The target is a winged helix-turn-helix domain-containing protein from the Terrabacteria group.

Target sequence: MLTVGDLTLDPATRAVARGGEPIALRPKEHALLELFMRRPGEVLERAEILDKVWDLHFDGMSNVVDSHVKSLRSKIGKDKIETVWRVGYRLLP

Starting nanobody, numbered sequentially along its chain: DVQLQASGGGSVQAGGSLRLSCVASQNIFPIMVSGWYRQVPGSQRERVALIRGDRISYAGSVEGRFTISRDNAKNSIYLQMNNLKPEDSAVYYCRAVDDYDYWGQGTQVTVSS

Folding the sequences together gives this model.
Amino acid sequence: MLTVGDLTLDPATRAVARGGEPIALRPKEHALLELFMRRPGEVLERAEILDKVWDLHFDGMSNVVDSHVKSLRSKIGKDKIETVWRVGYRLLP
Amino acid sequence: DVQLQASGGGSVQAGGSLRLSCVASQNIFPIMVSGWYRQVPGSQRERVALIRGDRISYAGSVEGRFTISRDNAKNSIYLQMNNLKPEDSAVYYCRAVDDYDYWGQGTQVTVSS
């Protein structure tokens, strides 16, 4: 069970909740959130996110990461993930 | 569910050409990261070429020899492989990925010296 703030993620069951309320995530959204919750507060570069979640080494495709962060924000709370300008993103504790 | 069908593999002598095709059951290639990977038995799959929108990327080992393209009317991507070398021998897989990750079955390319 991973816990960051009011977010919980159970890797065994794939259950995700905010403040105890279940959240349905698509597969890459779930993988993206798990990556963030395993490294809370850490700035993850777009290229690393693309590599870890998508298994892609394609620097022109960082917009796939951006669109999924946008979708994830809409589901877990807009203030949960901070954009680190020109670098990447981090999950705020 | 989306299905990808790769074809066009075969045997060819070094210096020859082949064209691989990948057909999707739905119109996904215009919006997804798509392309070709290859795998020699016992090794990890390696990226060959990727396309999304107007952006294309090639592995250094194939740049200048291979060309990826997309035909949206046919729900297809292609890999034109020119000046083939024995080290290009592998099973080639097409892939499309965004929220879901789709792989084709693979098509064997064998280049003899």

Every structure here was computed, and each effect on binding reflects how a modelled interface was judged, not a measurement.

The first mutant carried Leu50Tyr, in the nanobody's CDR2, and ranked about level with the starting design. Leucine had rested against the target's Phe58. The longer tyrosine lay against Leu56, His57 and Met61 in the same target loop and hydrogen-bonded to the backbone of His57. Meanwhile, binder Ser57 lost its packing on Phe58 and binder Val97 its packing on Leu56, so gains and losses may have cancelled. The starting design remained the baseline.

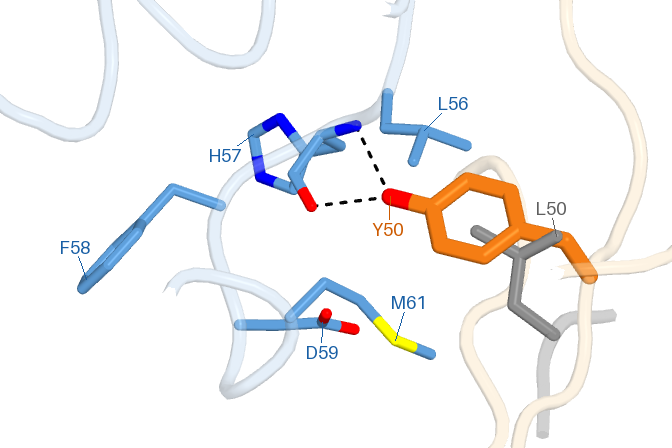
Leu50Tyr beside target residues Leu56 to Asp59 and Met61, with the old side chain in gray, the new one in orange and the target's residues in blue. Throughout, dashed lines are the polar contacts of just the one model drawn; only those that persist from model to model count as bonds in the text.

Val97Phe, in CDR3, made a poorer predicted binder and was dropped. Valine had packed against the target's Leu56, whereas the phenylalanine mutant could not be placed on the target with confidence. Both side chains are hydrophobic, so size or shape was the likelier problem: a rigid ring may not fit where a compact, branched group did.

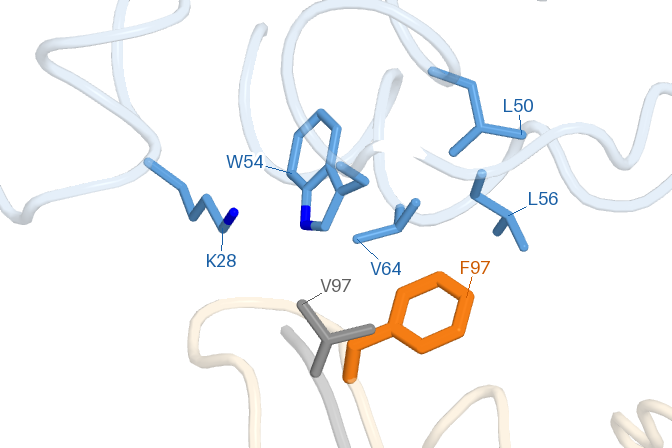
Val97Phe among the target's Lys28, Leu50, Trp54, Leu56 and Val64.

Leu50Ser in CDR2, together with Asp101Lys in CDR3, was predicted to diminish binding. The baseline's leucine touched target Phe58, and its aspartate formed a salt bridge with target Lys28. Serine offers little nonpolar surface, and lysine would set one positive charge against another. Either could explain why no reliable complex emerged, and neither was kept.

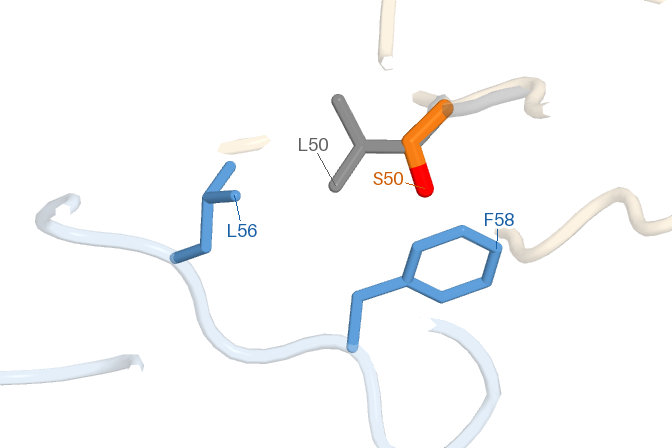
Leu50Ser, laid onto the earlier design's pose, near target Leu56 and Phe58.

The next mutant combined Arg52Lys in CDR2 with Asp99Asn and Asp101Thr in CDR3, and it ranked worse. Arg52 had packed on the target's Met61 and Val64 and hydrogen-bonded to Asn63. Asp99 had paired with target Arg26 and hydrogen-bonded to His68, while Asp101 paired with Lys28. Neutral replacements cannot form those salt bridges, which plausibly cost more than was saved by easing Asp99's repulsion from target Glu29. The mutant's placement was uncertain, and the baseline stood.

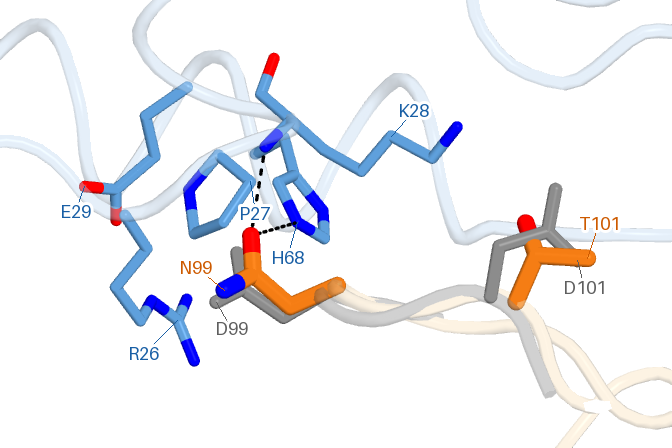
Asp99Asn and Asp101Thr with target Arg26, Pro27, Lys28, Glu29 and His68.

Asp98Trp, in CDR3, was predicted to boost binding. Aspartate had contributed only a backbone hydrogen bond to the target's Trp54. Tryptophan kept that bond and spread its broad ring over the helical target residues Asn63, Val64 and His68, probably covering surface that a short, charged side chain could not. Its neighbors adjusted: Val97 moved from target Leu56 to Trp54, and Asp99 exchanged its His68 bond for a backbone-to-backbone bond with Lys28. This mutant became the baseline.

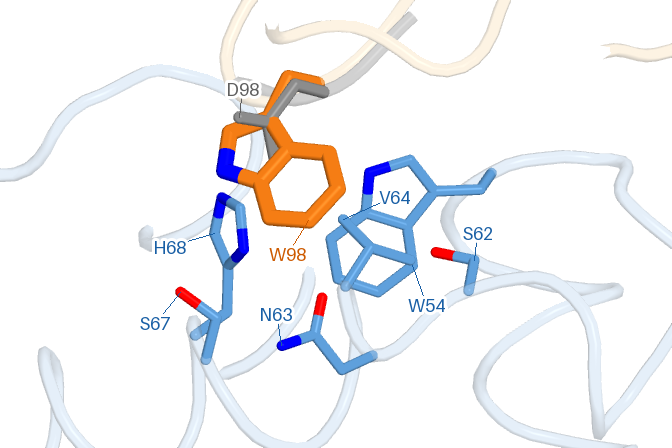
Asp98Trp with the target's Trp54, Ser62, Asn63, Val64, Ser67 and His68.

With Val33Tyr in CDR1, Tyr58Leu in CDR2 and Arg95Phe in CDR3, the nanobody ranked far worse and had no dependable pose. Val33 had packed on target Leu56, while Tyr58 had no consistent contact. Arg95, despite lying near the positive Lys28 of the target, had hydrogen-bonded to the backbone of Trp54. Phenylalanine's side chain cannot make that bond, and tyrosine may have crowded position 33, but the effects could not be separated. All three edits were discarded.

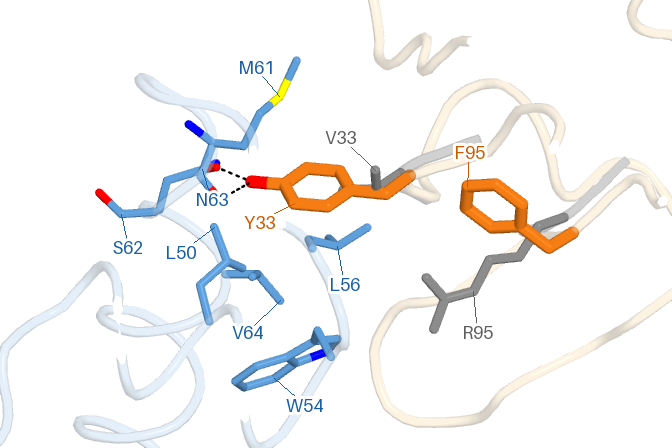
Val33Tyr and Arg95Phe near target Leu50, Trp54, Leu56 and Met61 to Val64.

Arg52Lys and Asp101Thr, this time with Asp99 intact, gave a much poorer predicted binder and were not retained. In the baseline, Arg52 leaned on target Met61 and Asp101 paired with target Lys28; the mutant had no convincing binding mode. Because lysine preserves the charge at position 52, the missing salt bridge was a natural suspect, although neither edit was tested alone.

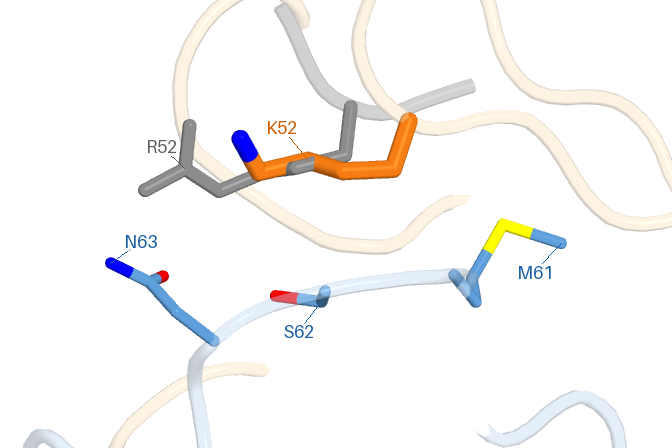
Arg52Lys beside the target's Met61, Ser62 and Asn63.

Ser57Ala, in CDR2, left predicted binding essentially unchanged. Alanine sat against target Phe58 just as serine had, suggesting that this contact did not need the hydroxyl. The binder's framework residue Arg47 gained a salt bridge to target Asp55 and packing on His57, without a clear benefit. The baseline kept its serine.

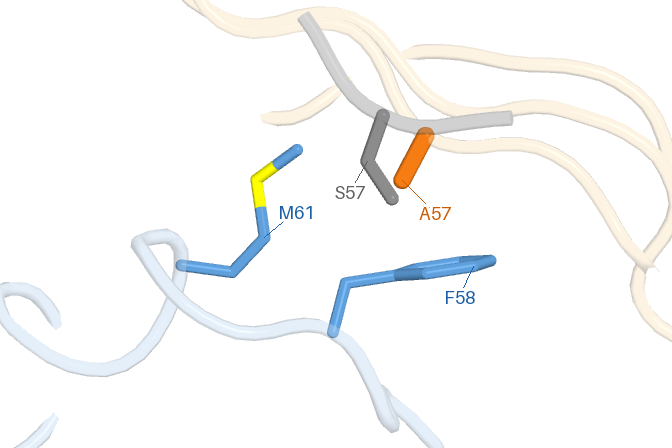
Ser57Ala next to target Phe58 and Met61.

Pairing Leu50Tyr with Ile51Leu, both in CDR2, produced a better predicted binder. Leu50 had by now only grazed the target's Leu56, Phe58 and Met61. Tyrosine packed on Leu56, His57 and Met61 and hydrogen-bonded to the His57 backbone, while binder Ser57 traded its Phe58 contact for a hydrogen bond to Asp59. Position 51 hardly reached Met61 with either side chain. Tyrosine made the visible new contacts, but it had been neutral in the starting design, so Leu51 or the presence of Trp98 may have helped it pay off. Both edits entered the baseline.

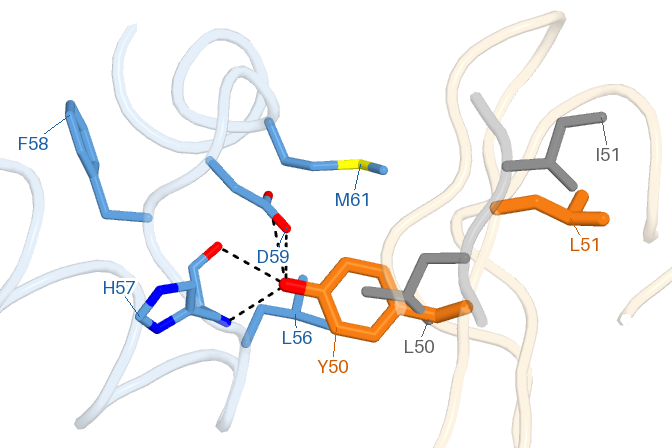
Leu50Tyr and Ile51Leu along target Leu56, His57, Phe58, Asp59 and Met61.

A mutant with the reversions Tyr50Leu and Trp98Asp, plus Tyr100Phe in CDR3, ranked far worse and was set aside. It gave up the tyrosine lying along the target's Leu56, His57 and Met61 and the tryptophan covering Asn63, Val64 and His68. Tyr100, which had rested on target Pro27, lost only its hydroxyl. No trustworthy pose was found, so it remained unclear whether that smaller change added to the loss of two large rings.

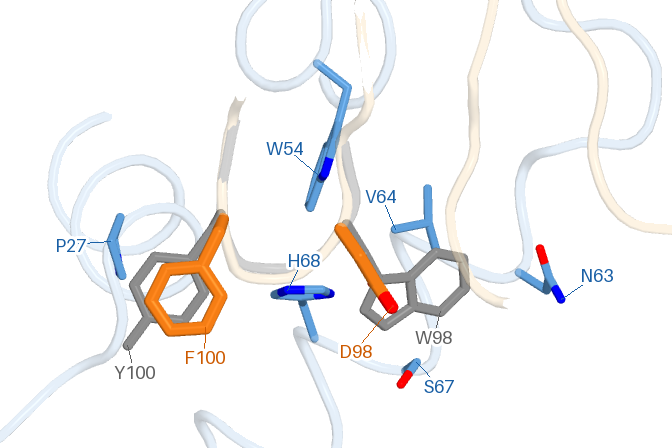
Trp98Asp and Tyr100Phe, laid onto the earlier design's pose, with target Pro27, Trp54, Asn63, Val64, Ser67 and His68.

Tyr50Leu with Trp98Gly was predicted to diminish binding sharply. Leucine packed on target Phe58 in place of tyrosine's wider contacts, and glycine, lacking a side chain, merely brushed Trp54, Met61 and Val64. The nanobody shifted on the target: its Val33 left Leu56 for Phe58, Val97 lost Trp54, and Ser57 lost its bond to Asp59. The two rings thus appeared to help hold the binder in position, and the baseline retained them.

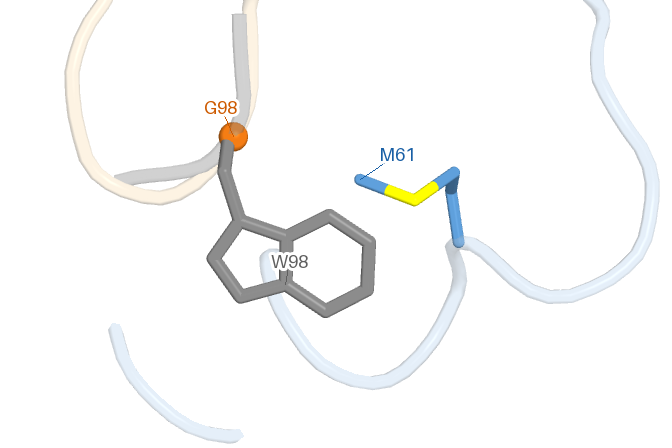
Trp98Gly near target Met61, with the old binder laid onto the new pose.

Gly53Asp in CDR2 and Tyr100Asn in CDR3 together made a far poorer predicted binder, with no well-defined complex. Gly53 had no steady contact with the target, though glycine permits backbone turns that other residues can strain. Asparagine took away the ring that had lain on target Pro27. Either change could have been responsible, and the baseline was unchanged.

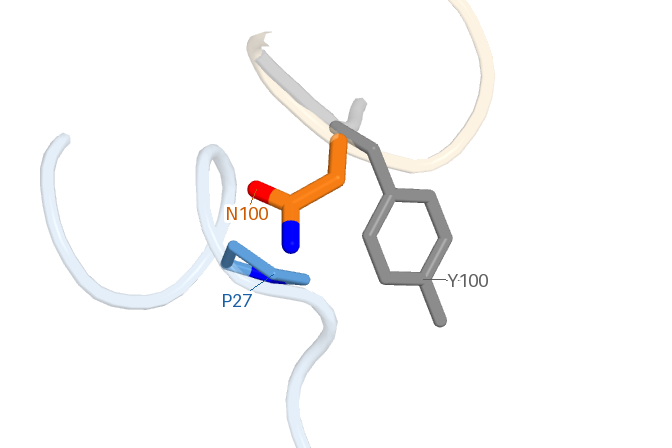
Tyr100Asn, laid onto the earlier design's pose, beside target Pro27.

Arg52Asp with Tyr100Asn ranked about the same as the baseline and was not adopted. Arginine had only skimmed the target's Met61 and Asn63, whereas aspartate packed on Phe58. Binder Tyr50 turned from Met61 to Phe58, and binder Arg55 packed there too while hydrogen-bonding to the Asp59 backbone. Against these gains, Asn100 made no lasting contact, binder Ser57 lost its bond to Asp59, and Asp99 lost its backbone bond to target Lys28. A gain in CDR2 may have offset a loss in CDR3.

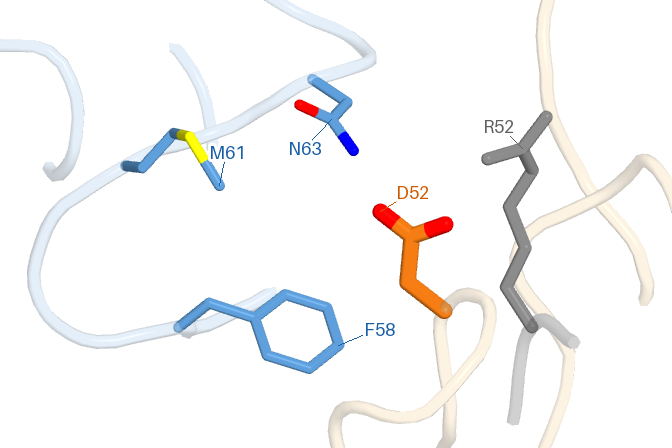
Arg52Asp with the target's Phe58, Met61 and Asn63.

Tyr100Asn on its own ranked far worse and was rejected. The small amide scarcely reached target Pro27, and new contacts from binder Arg52 to Met61 and Asp99 to His68 did not compensate. Aromatic rings stack well on proline, which probably explains tyrosine's value here. Since the previous mutant differed only by Arg52Asp, that edit evidently made up for the missing ring, at least in this background.

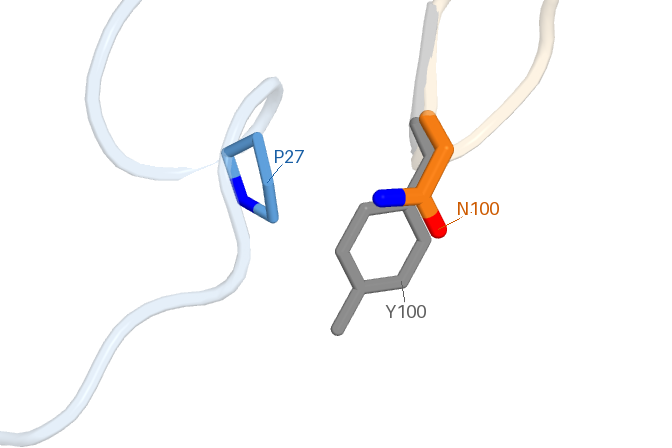
Tyr100Asn next to the target's Pro27.

The combination of Tyr50Glu and Ser57Leu in CDR2 with Asp99Thr in CDR3 was predicted to diminish binding greatly, and it went no further. Glutamate put a charge where tyrosine had packed on target Leu56, His57 and Met61. Leucine's side chain could not reproduce serine's hydrogen bond to Asp59, nor threonine the salt bridge to Arg26. With no credible pose, the loss could not be assigned to any one edit.

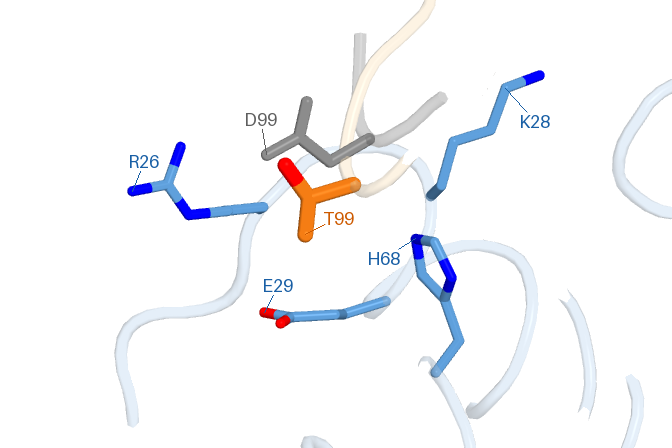
Asp99Thr among target Arg26, Lys28, Glu29 and His68.

Arg52Glu and Ser57Arg, both in CDR2, made no clear difference to predicted binding. Unlike the loosely placed Arg52, glutamate packed on target Phe58 and hydrogen-bonded to Ser62 and the Asn63 backbone. Arg57 also lay on Phe58, in place of serine's bond to Asp59. Binder Tyr50 again swapped Met61 for Phe58, and binder Arg55 bonded to the Met61 backbone. The contacts did not explain why this brought no advantage, and the baseline stayed.

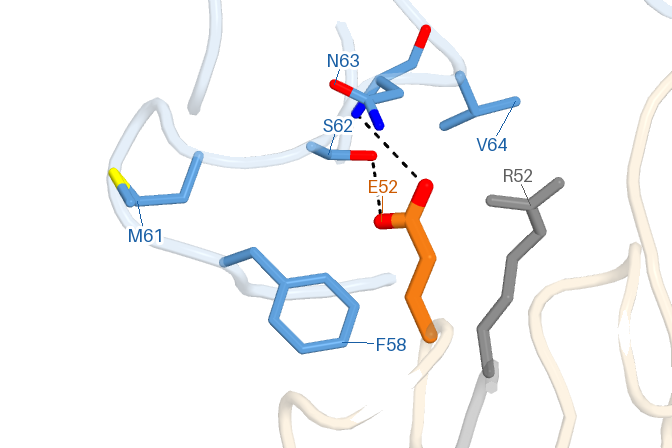
Arg52Glu beside target Phe58 and Met61 to Val64.

Val33Ile in CDR1, with Arg52Asp and Tyr58Ile in CDR2, ranked better. Valine had packed only on target Leu56; isoleucine, one carbon larger, also reached Phe58 and Val64. Asp52 settled against Phe58, joined by binder Tyr50 and Arg55, and Arg55 bonded to the Asp59 backbone. As in the earlier Arg52Asp mutant, Tyr50 left Met61 and Ser57 let go of Asp59. Ile58, like the tyrosine before it, made no regular target contact. Closer packing around Phe58, with Tyr100 still present, was a plausible cause, though no single edit could be credited. All three were carried into the baseline.

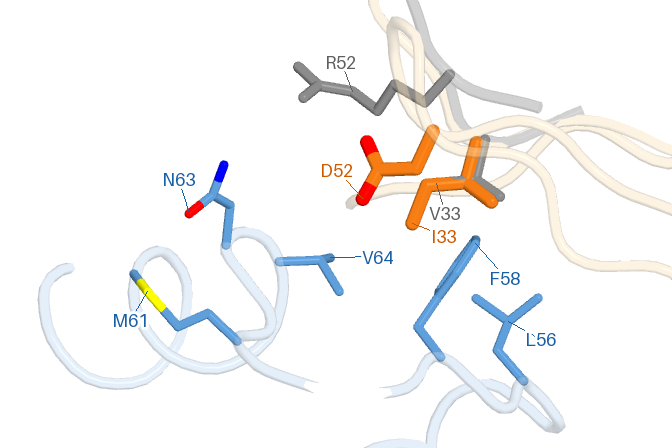
Val33Ile and Arg52Asp with the target's Leu56, Phe58, Met61, Asn63 and Val64.

Ile33Val, Tyr50Leu and Trp98Gly together gave a much poorer predicted binder. Valine retained only target Leu56, leucine only Phe58, and glycine only the backbone bond to Trp54. In the binder's framework, Tyr37 lost its hydrogen bond to the target's Asp55 backbone, and Arg47 its salt bridges to Asp51 and Asp55. Scattered new contacts, such as binder Asp52 to Ser62, apparently could not replace the lost packing and charge pairs. The baseline was kept.

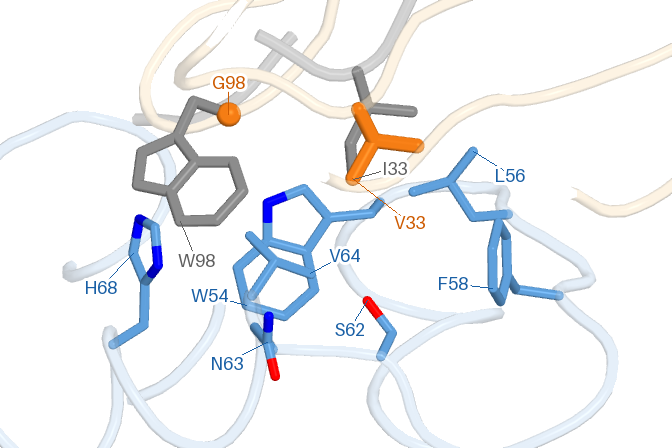
Trp98Gly and Ile33Val with target Trp54, Leu56, Phe58, Ser62 to Val64 and His68.

The best design overall carried Val33Ile, Leu50Tyr, Ile51Leu, Arg52Asp, Tyr58Ile and Asp98Trp. It ranked far better than the starting nanobody, and its interface was predicted with confidence.

Final sequence: DVQLQASGGGSVQAGGSLRLSCVASQNIFPIMISGWYRQVPGSQRERVAYLDGDRISIAGSVEGRFTISRDNAKNSIYLQMNNLKPEDSAVYYCRAVWDYDYWGQGTQVTVSS

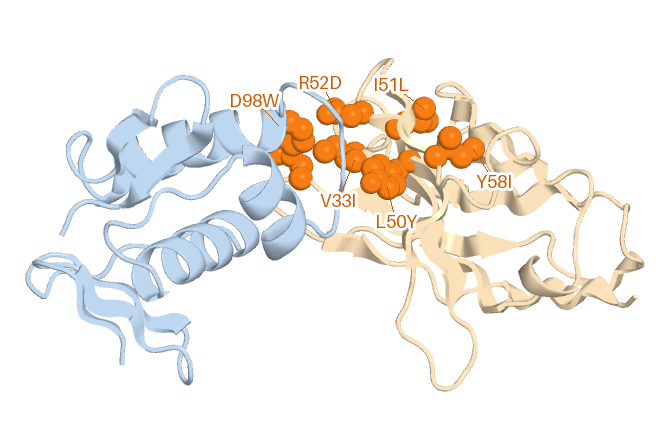
The whole final complex, with the target in pale blue, the binder in pale orange and the side chains that differ from the start as orange spheres.

For this target, the predictions favored a large aromatic at binder position 98, where tryptophan covered Asn63, Val64 and His68, and tyrosine at 100, against Pro27. Along the target's Leu56 to Phe58 loop they favored isoleucine at 33, tyrosine at 50 and aspartate at 52, supported by Arg55, although those three gave their gains only in combination with other edits. Compact valine suited position 97, beside target Trp54. The best design also kept Asp99 and Asp101 opposite the target's Arg26 and Lys28, Arg47 opposite its Asp51 and Asp55, and Arg95 bonded to the Trp54 backbone. Binder position 57 was comparatively tolerant.

The clearest changes to avoid were phenylalanine at 97 and, unless offset elsewhere, asparagine at 100. On the weaker evidence of combined edits, the predictions also disfavored glycine at 98, serine or glutamate at 50, new aromatic rings at 33 and 95, and removing the negative charge at 99 or 101.